Designing a minibinder against transcription factor E

The target is transcription factor E from the archaeal class Thermoprotei, possibly just one domain of the full protein. The site is mostly helical, with nonpolar side chains lying among charged and polar ones.

Target sequence: MVSGKNMGEKPRSASMEAIMGIIKNTFGETSKLVFETLLKIGREVQDEDLAMHAGLHVSEVRRILYKLSEHGFVTSRRVRDRETGYYIYFWRANTEYLPQILISRKKTVLNKLMERLKYEETYIFQCSSCSSEKERFSFDDAMINDFKCPRCGAQLEPVNNAVTVKSLRELVERLRRSVEADEKRLYNRGS

Starting minibinder, 91 residues: SPEAKSEMVQIVKSIPFENVSFNLGEDHDSDEAMTRQDDIALQIQVIINKMEAEGKSDEEIGKAIFDYLRSKGVDPEALLEDLRRWYAREQ

Backbone model:
Amino acid sequence: MVSGKNMGEKPRSASMEAIMGIIKNTFGETSKLVFETLLKIGREVQDEDLAMHAGLHVSEVRRILYKLSEHGFVTSRRVRDRETGYYIYFWRANTEYLPQILISRKKTVLNKLMERLKYEETYIFQCSSCSSEKERFSFDDAMINDFKCPRCGAQLEPVNNAVTVKSLRELVERLRRSVEADEKRLYNRGS
Amino acid sequence: SPEAKSEMVQIVKSIPFENVSFNLGEDHDSDEAMTRQDDIALQIQVIINKMEAEGKSDEEIGKAIFDYLRSKGVDPEALLEDLRRWYAREQ
């Protein structure tokens, strides 16, 4: 069988591949298997049926379904069994919500990159002697101390972070464009 | 292989940063300013930009990325395979 070629099956979208990566990395491989199995079934199912298809114990599948539901990856509906009075739960992948999950995660990473960029642009001085401690100082901090390290009195020097700043600016812009594209695709699906 | 090293560079330059970060590890729910995987993904971009400015080839840059990832306990061949999957779906 040729690697990277999926003969006879529909290819997964890149957005779905990103969702699978998030589930695997956040909740583990077993949770990814449960979600994949639910997608392959393509309809809502009870937890026992899902466990059978996944080759897993039902108690494990229940635990995973509740965790995934807490984060919006799956949803359920319930029906009351008139004979027993108990509720029967049918589970499905929450595919209509997955784009919002992905956008939210991208915005979190974007905010982290923007905070790091702000730090790198602001804290541009370090001690020439204490460099192993990695402490940084702003221009204003350096000026208040006459450009001397408050710990040891050595000269404060500019950090050489020009490549890091350039790289952060590029990544922020790439991710900002990715978020905008995803938001545009979501709006067009709703239209 | 030299082809894999060059391919890593081309894929990282062309895909969104979050796909590299998501594939490096866990803990996207952290409130910290940068997670470990975010820092590694940033450093990969820094390596590319620095070595391109020095005129290094994609093979040389890819070798540096592979060595860096190994120093951080990340299997670069496994990362590349995950990124290939994403890249093929969007191209």
């Amino acid at each position: 069988m040729v690697s990277g070629k999926n003969m006879g099956e529909k290819p997964r979208s890149a957005s779905m591949e990103a969702i699978m990566g998030i589930i695997k990395n956040t909740f583990g491989e077993t949770s990814k298997l449960v979600f994949e199995t639910l997608l392959k079934i393509g309809r809502e199912v009870q937890d026992e049926d899902l466990a059978m298809h996944a080759g897993l114990h039902v108690s494990e599948v229940r635990r995973i379904l509740y965790k995934l539901s807490e984060h919006g990856f799956v949803t359920s509906r319930r029906v009351r069994d008139r004979e027993t009075g108990y509720y029967i739960y049918f589970w499905r992948a929450n595919t209509e919500y997955l784009p919002q999950i992905l956008i939210s995660r991208k915005k979190t990473v974007l905010n982290k990159l923007m905070e790091r960029l702000k730090y790198e642009e602001t804290y541009i001085f370090q001690c020439s002697s204490c460099s192993s401690e990695k402490e940084r100082f702003s221009f204003d901090d350096a000026m208040i101390n006459d450009f001397k390290c408050p710990r040891c009195g050595a000269q404060l020097e500019p950090v050489n972070n020009a490549v890091t700043v350039k790289s952060l600016r590029e990544l922020v812009e790439r991710l900002r464009r990715s978020v905008e594209a995803d938001e545009k695709r979501l709006y067009n699906r709703g239209s | 292989s030299p082809e894999a090293k060059s391919e890593m560079v081309q894929i990282v330059k062309s895909i969104p940063f979050e796909n590299v970060s998501f594939n490096l590890g866990e803990d996207h729910d952290s409130d910290e300013a940068m997670t470990r995987q975010d820092d590694i993904a940033l450093q990969i971009q820094v390596i590319i930009n620095k070595m391109e400015a020095e005129g290094k080839s994609d093979e040389e840059i890819g070798k540096a990325i592979f060595d860096y990832l190994r120093s951080k306990g990340v299997d670069p061949e496994a990362l590349l395979e995950d990124l290939r999957r994403w890249y093929a779906r969007e191209q």

All structures and binding effects described here are computed rather than measured. Each candidate makes one or more swaps in the binder and is compared with the best design so far.

Q: Binder Arg85 grazes target Glu17. What happens on swapping arginine 85 to lysine?

A: Predicted affinity is about the same, so arginine stays. Lysine finds no lasting contact, and the original one probably matters little.

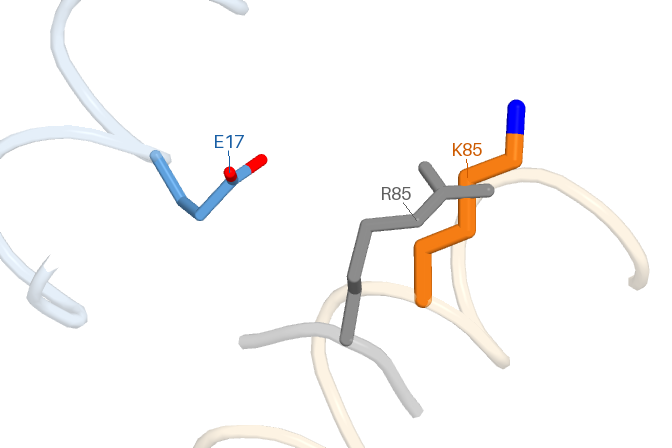
Arginine 85 to lysine near target Glu17, with the old side chain gray, the new one orange and the target blue. These views use one predicted model apiece and draw its polar contacts as dashes; some don't hold up in repeat predictions, and the text doesn't count them.

Q: Binder Thr35 lightly touches target Lys112. What about threonine 35 to serine?

A: The predicted effect is neutral, and threonine remains. Serine makes a similar light contact, suggesting that the methyl group adds little here.

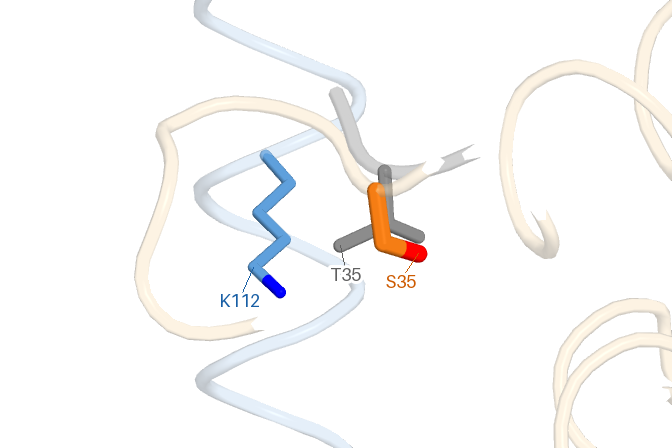
Threonine 35 to serine, beside target Lys112.

Q: Val46, in the binder's third helix, rests against target Thr164. How does valine 46 to proline fare?

A: Predicted affinity falls sharply, and the swap is dropped. No reliable bound arrangement emerges. Proline lacks the backbone NH that a helix uses for hydrogen bonding, so it may distort this interface helix.

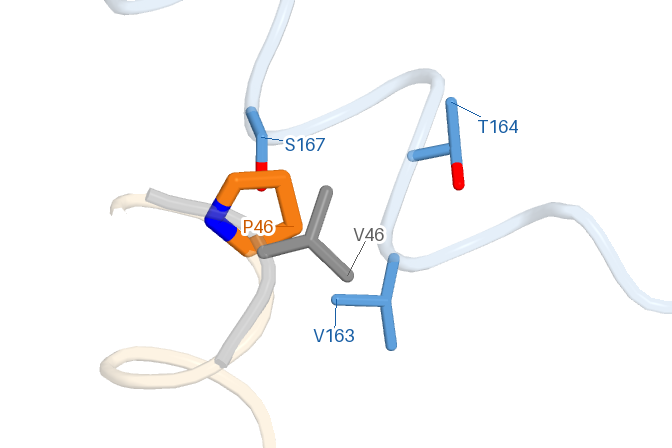
Valine 46 to proline, overlaid on the earlier pose with target Val163, Thr164 and Ser167.

Q: Arg89, in the binder's fifth helix, lies against target Glu17 and forms a salt bridge with it. What follows from arginine 89 to glutamine?

A: Predicted binding hardly moves, so arginine is retained. Glutamine contacts target Ala14 and Glu17 without a charge, which suggests that the salt bridge is dispensable.

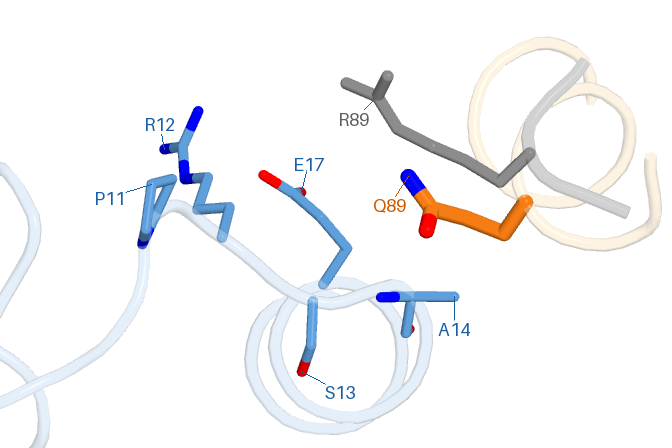
Arginine 89 to glutamine, with target Pro11 through Ala14 and Glu17.

Q: Val12, in the binder's first helix, has no consistent contact with the target. Does valine 12 to glutamate matter?

A: It is predicted to weaken binding greatly and is rejected. The candidate cannot be placed on the target with confidence. Interface contacts do not explain this, though a charge here might disrupt the binder's own fold.

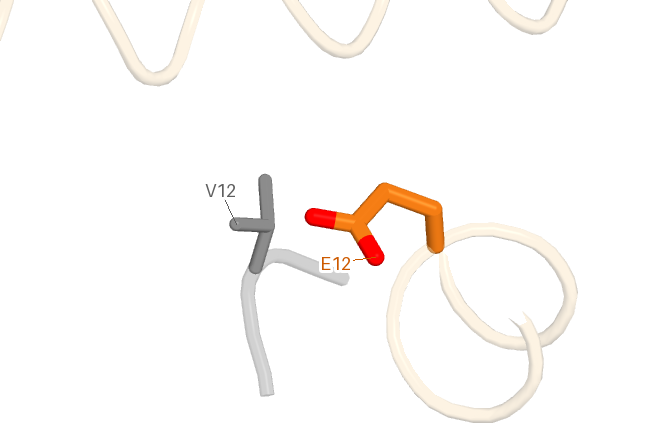
Valine 12 to glutamate, overlaid on the earlier pose, with no target residue near enough to draw.

Q: Asp39, in the binder's third helix, forms a salt bridge with target Arg116. What does aspartate 39 to tyrosine do?

A: The predicted effect is strongly negative, so aspartate stays. The binder's placement becomes uncertain. Tyrosine cannot supply the negative charge, and its ring may also be too bulky.

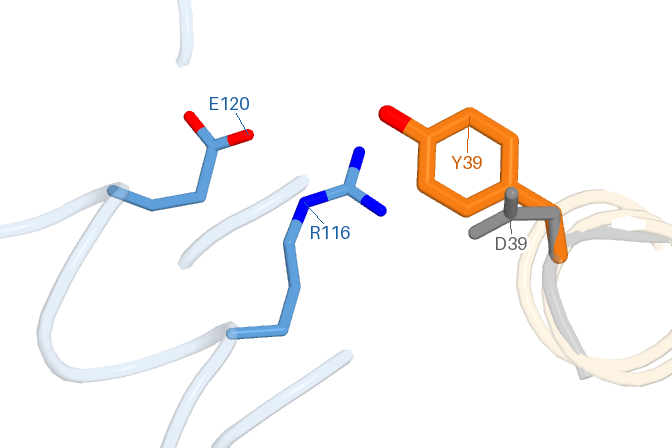
Aspartate 39 to tyrosine, overlaid on the earlier pose with target Arg116 and Glu120.

Q: One turn along, binder Leu42 sits against target Arg116 and Leu168. What about leucine 42 to glutamine?

A: This swap is predicted to diminish binding severely and is discarded. The candidate yields no dependable complex. A polar amide is probably a poor substitute for leucine against nonpolar Leu168 and the hydrocarbon stem of Arg116.

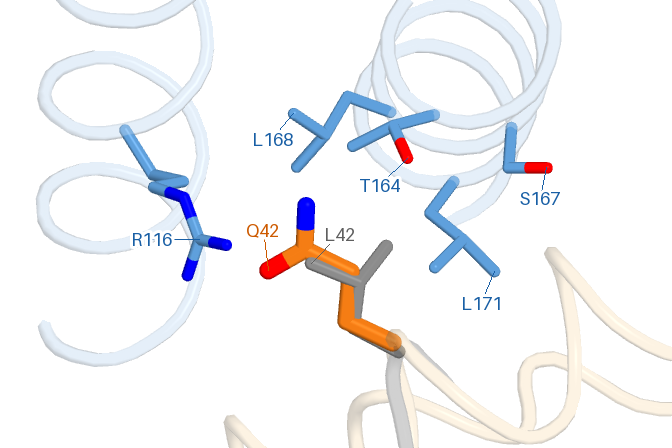
Leucine 42 to glutamine, overlaid on the earlier pose with target residues including Arg116, Leu168 and Leu171.

Q: Ser21, in the binder's second helix, makes no sustained target contact. What comes of serine 21 to valine?

A: Predicted affinity rises, making this the best design so far. Valine meets target Val109, and the added nonpolar contact is the likely reason. Elsewhere, binder Asp27 gains a salt bridge to target Arg105, while binder Thr35 and Asp38 settle against target Lys112.

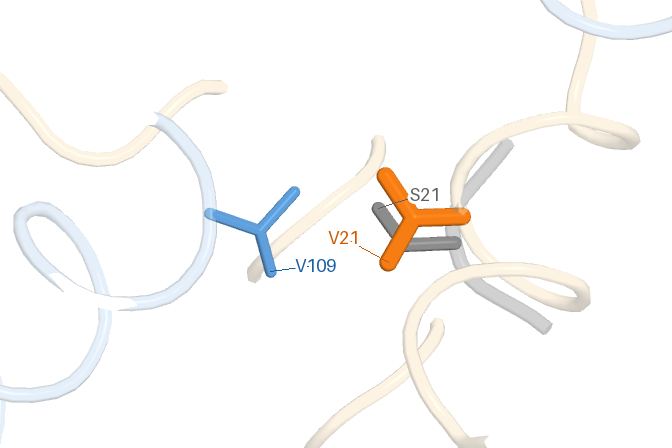
Serine 21 to valine, beside target Val109.

Q: Asp82, in the binder's fifth helix, pairs its charge with target Lys24. How does aspartate 82 to tryptophan fare?

A: It is predicted to weaken binding and is not kept. Tryptophan only brushes target Glu17 and Gly21, and binder Asp38 loses its packing against target Lys112. Those glancing contacts apparently cannot replace the salt bridge.

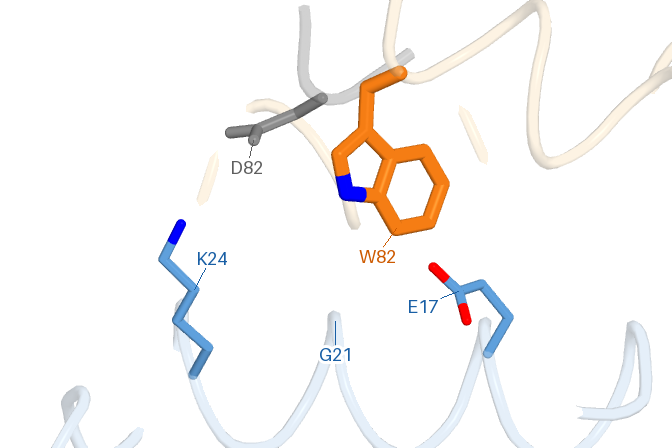
Aspartate 82 to tryptophan, with target Glu17, Gly21 and Lys24.

Q: In the same helix, binder Trp86 lies across target Ala14, Glu17 and Ala18. What happens with tryptophan 86 to valine?

A: The predicted effect is positive, and the swap carries forward. Yet valine has no stable target contact, binder Asp27 and Arg89 lose their salt bridges, and binder Asp38 packs less closely with target Lys112. The contacts do not explain the gain.

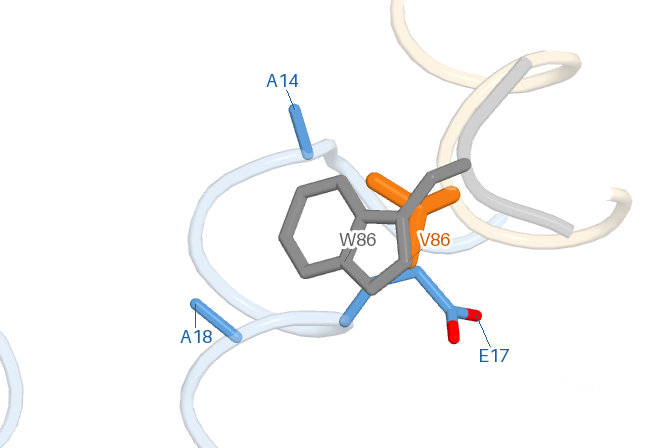
Tryptophan 86 to valine, with target Ala14, Glu17 and Ala18.

Q: Near the binder's end, Glu90 just reaches target Ala14. What does glutamate 90 to tryptophan bring?

A: Predicted affinity is essentially unchanged, so glutamate remains. The ring rests on Ala14, binder Asp38 replaces Thr35 in packing against target Lys112, and binder Arg85 approaches the likewise positive target Lys24. These gains and losses may cancel.

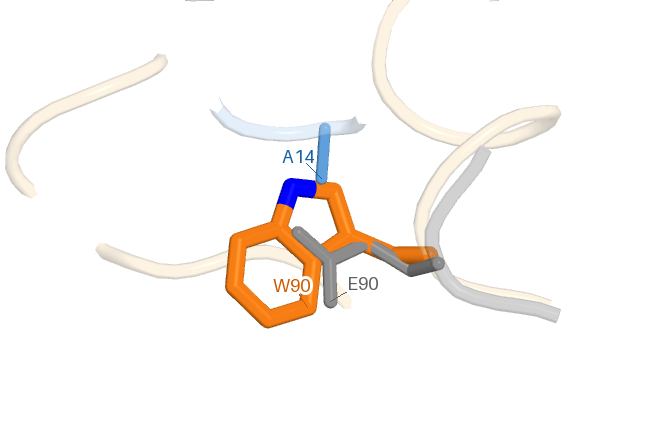
Glutamate 90 to tryptophan, beside target Ala14.

Q: In the best design so far, Asp38 of the third helix has a salt bridge to target Lys112. What about aspartate 38 to valine?

A: It is predicted to strengthen binding and is adopted. Valine nestles against target Val109, Lys112 and Leu113, while Lys112 gains a salt bridge with binder Asp31 and a hydrogen bond with binder Thr35. The benefit probably comes from covering nonpolar surface while the lysine still has polar partners.

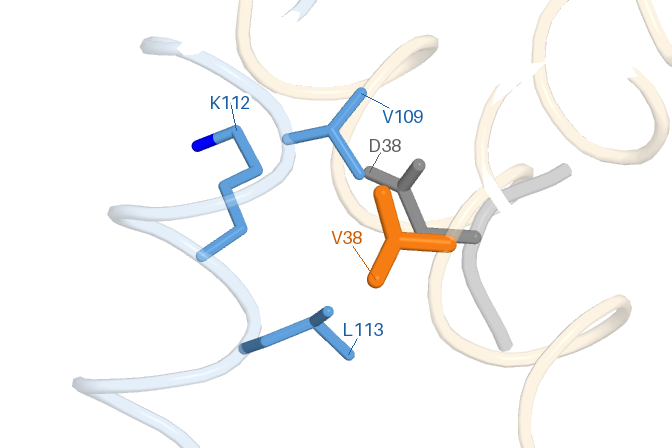
Aspartate 38 to valine, with target Val109, Lys112 and Leu113.

Q: His28, in the loop before the binder's third helix, skims target Thr26. Does histidine 28 to glycine make a difference?

A: Predicted binding stays level, and the swap is not taken up. Glycine lightly touches target Asn25 and Thr26, and binder Gly25 gains a backbone hydrogen bond to Asn25. The histidine ring seems to contribute little.

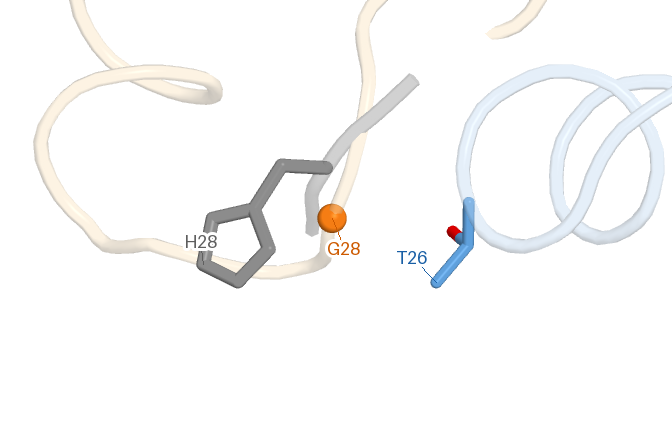
Histidine 28 to glycine, beside target Thr26.

Q: In the same loop, binder Glu26 grazes target Asn25 and Thr26. What follows from glutamate 26 to valine?

A: The predicted effect is negligible, so glutamate stays. Valine only brushes Asn25, and probably neither side chain engages the target enough to matter.

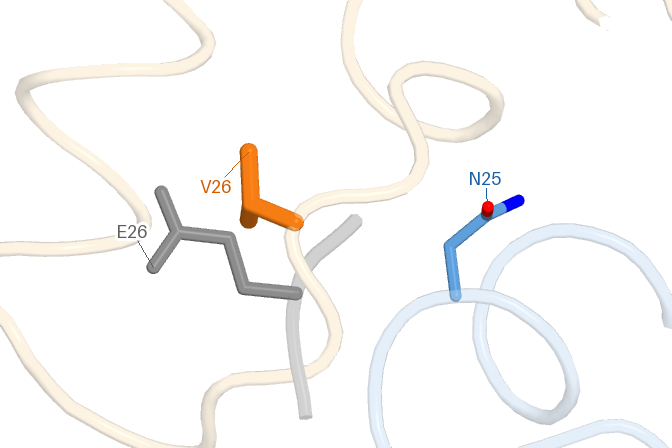
Glutamate 26 to valine, beside target Asn25.

Q: Binder Asp27 and His28 both lightly touch target Thr26, while binder Arg89 now lies against target Arg12, Ala14 and Glu17. What happens when aspartate 27 to glycine, histidine 28 to glycine and arginine 89 to alanine come together?

A: The combination is predicted to boost binding, and all three swaps are kept. The backbone of Gly27 forms a hydrogen bond with that of target Asn25, a residue that also gains hydrogen bonds with binder Gly25 and Gln37. Gly28 skims target Asn25 and Thr26, and Ala89 rests on target Glu17. The flexible glycines may let the loop fit more closely, but no single swap can take the credit, and the one tested alone, at position 28, is neutral by itself.

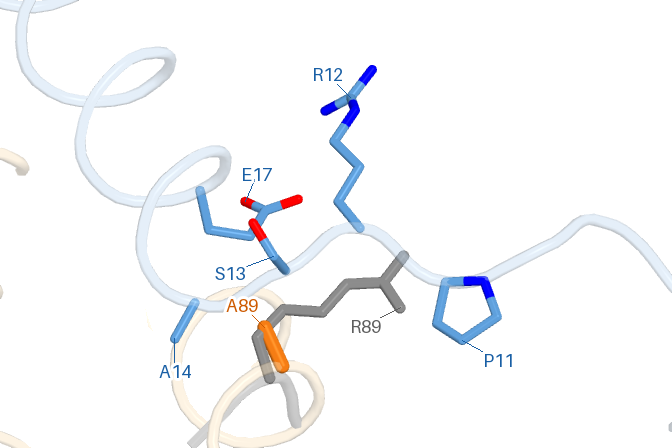
Arginine 89 to alanine, with target Pro11 through Ala14 and Glu17.

This candidate is the best overall, carrying Val21, Gly27, Gly28, Val38, Val86 and Ala89. Its interface is modelled with confidence, and its predicted binding is far better than that of the starting design.

Final sequence: SPEAKSEMVQIVKSIPFENVVFNLGEGGDSDEAMTRQVDIALQIQVIINKMEAEGKSDEEIGKAIFDYLRSKGVDPEALLEDLRRVYAAEQ

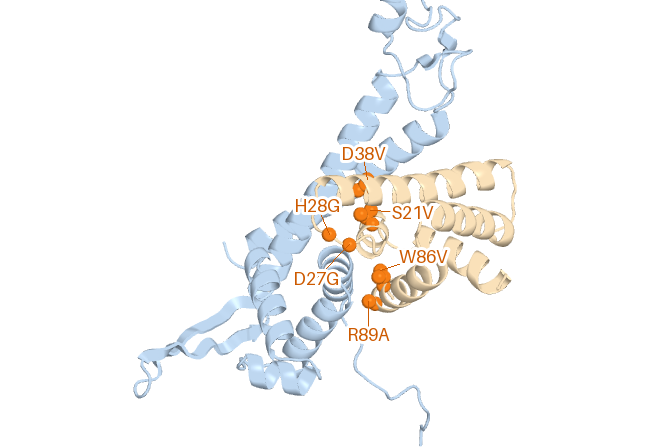
The final complex, with the target pale blue, the binder pale orange and side chains that differ from the start as orange spheres.

The predictions favor a binder whose second and third helices cover the target's nonpolar surface. Binder Phe17, Val21, Phe22 and Val38 gather around target Val109, while binder Leu42 and Val46 extend the contact to target Leu168 and Thr164. Valine suits positions 21 and 38, and the phenylalanines' role is inferred from contacts alone.

Around this patch, the predictions favor acidic side chains facing the target's basic ones, notably binder Asp39 with target Arg116 and binder Asp82 with target Lys24. Binder Glu18 and Asp31 make similar, untested pairs with target Lys106 and Lys112. Valine is preferred to tryptophan at binder position 86, and a glycine-rich loop beside target Asn25 is favored in combination with binder Ala89. The predictions argue against proline at binder position 46, glutamate at 12, a polar amide at 42, and aromatic rings in place of the aspartates at 39 and 82.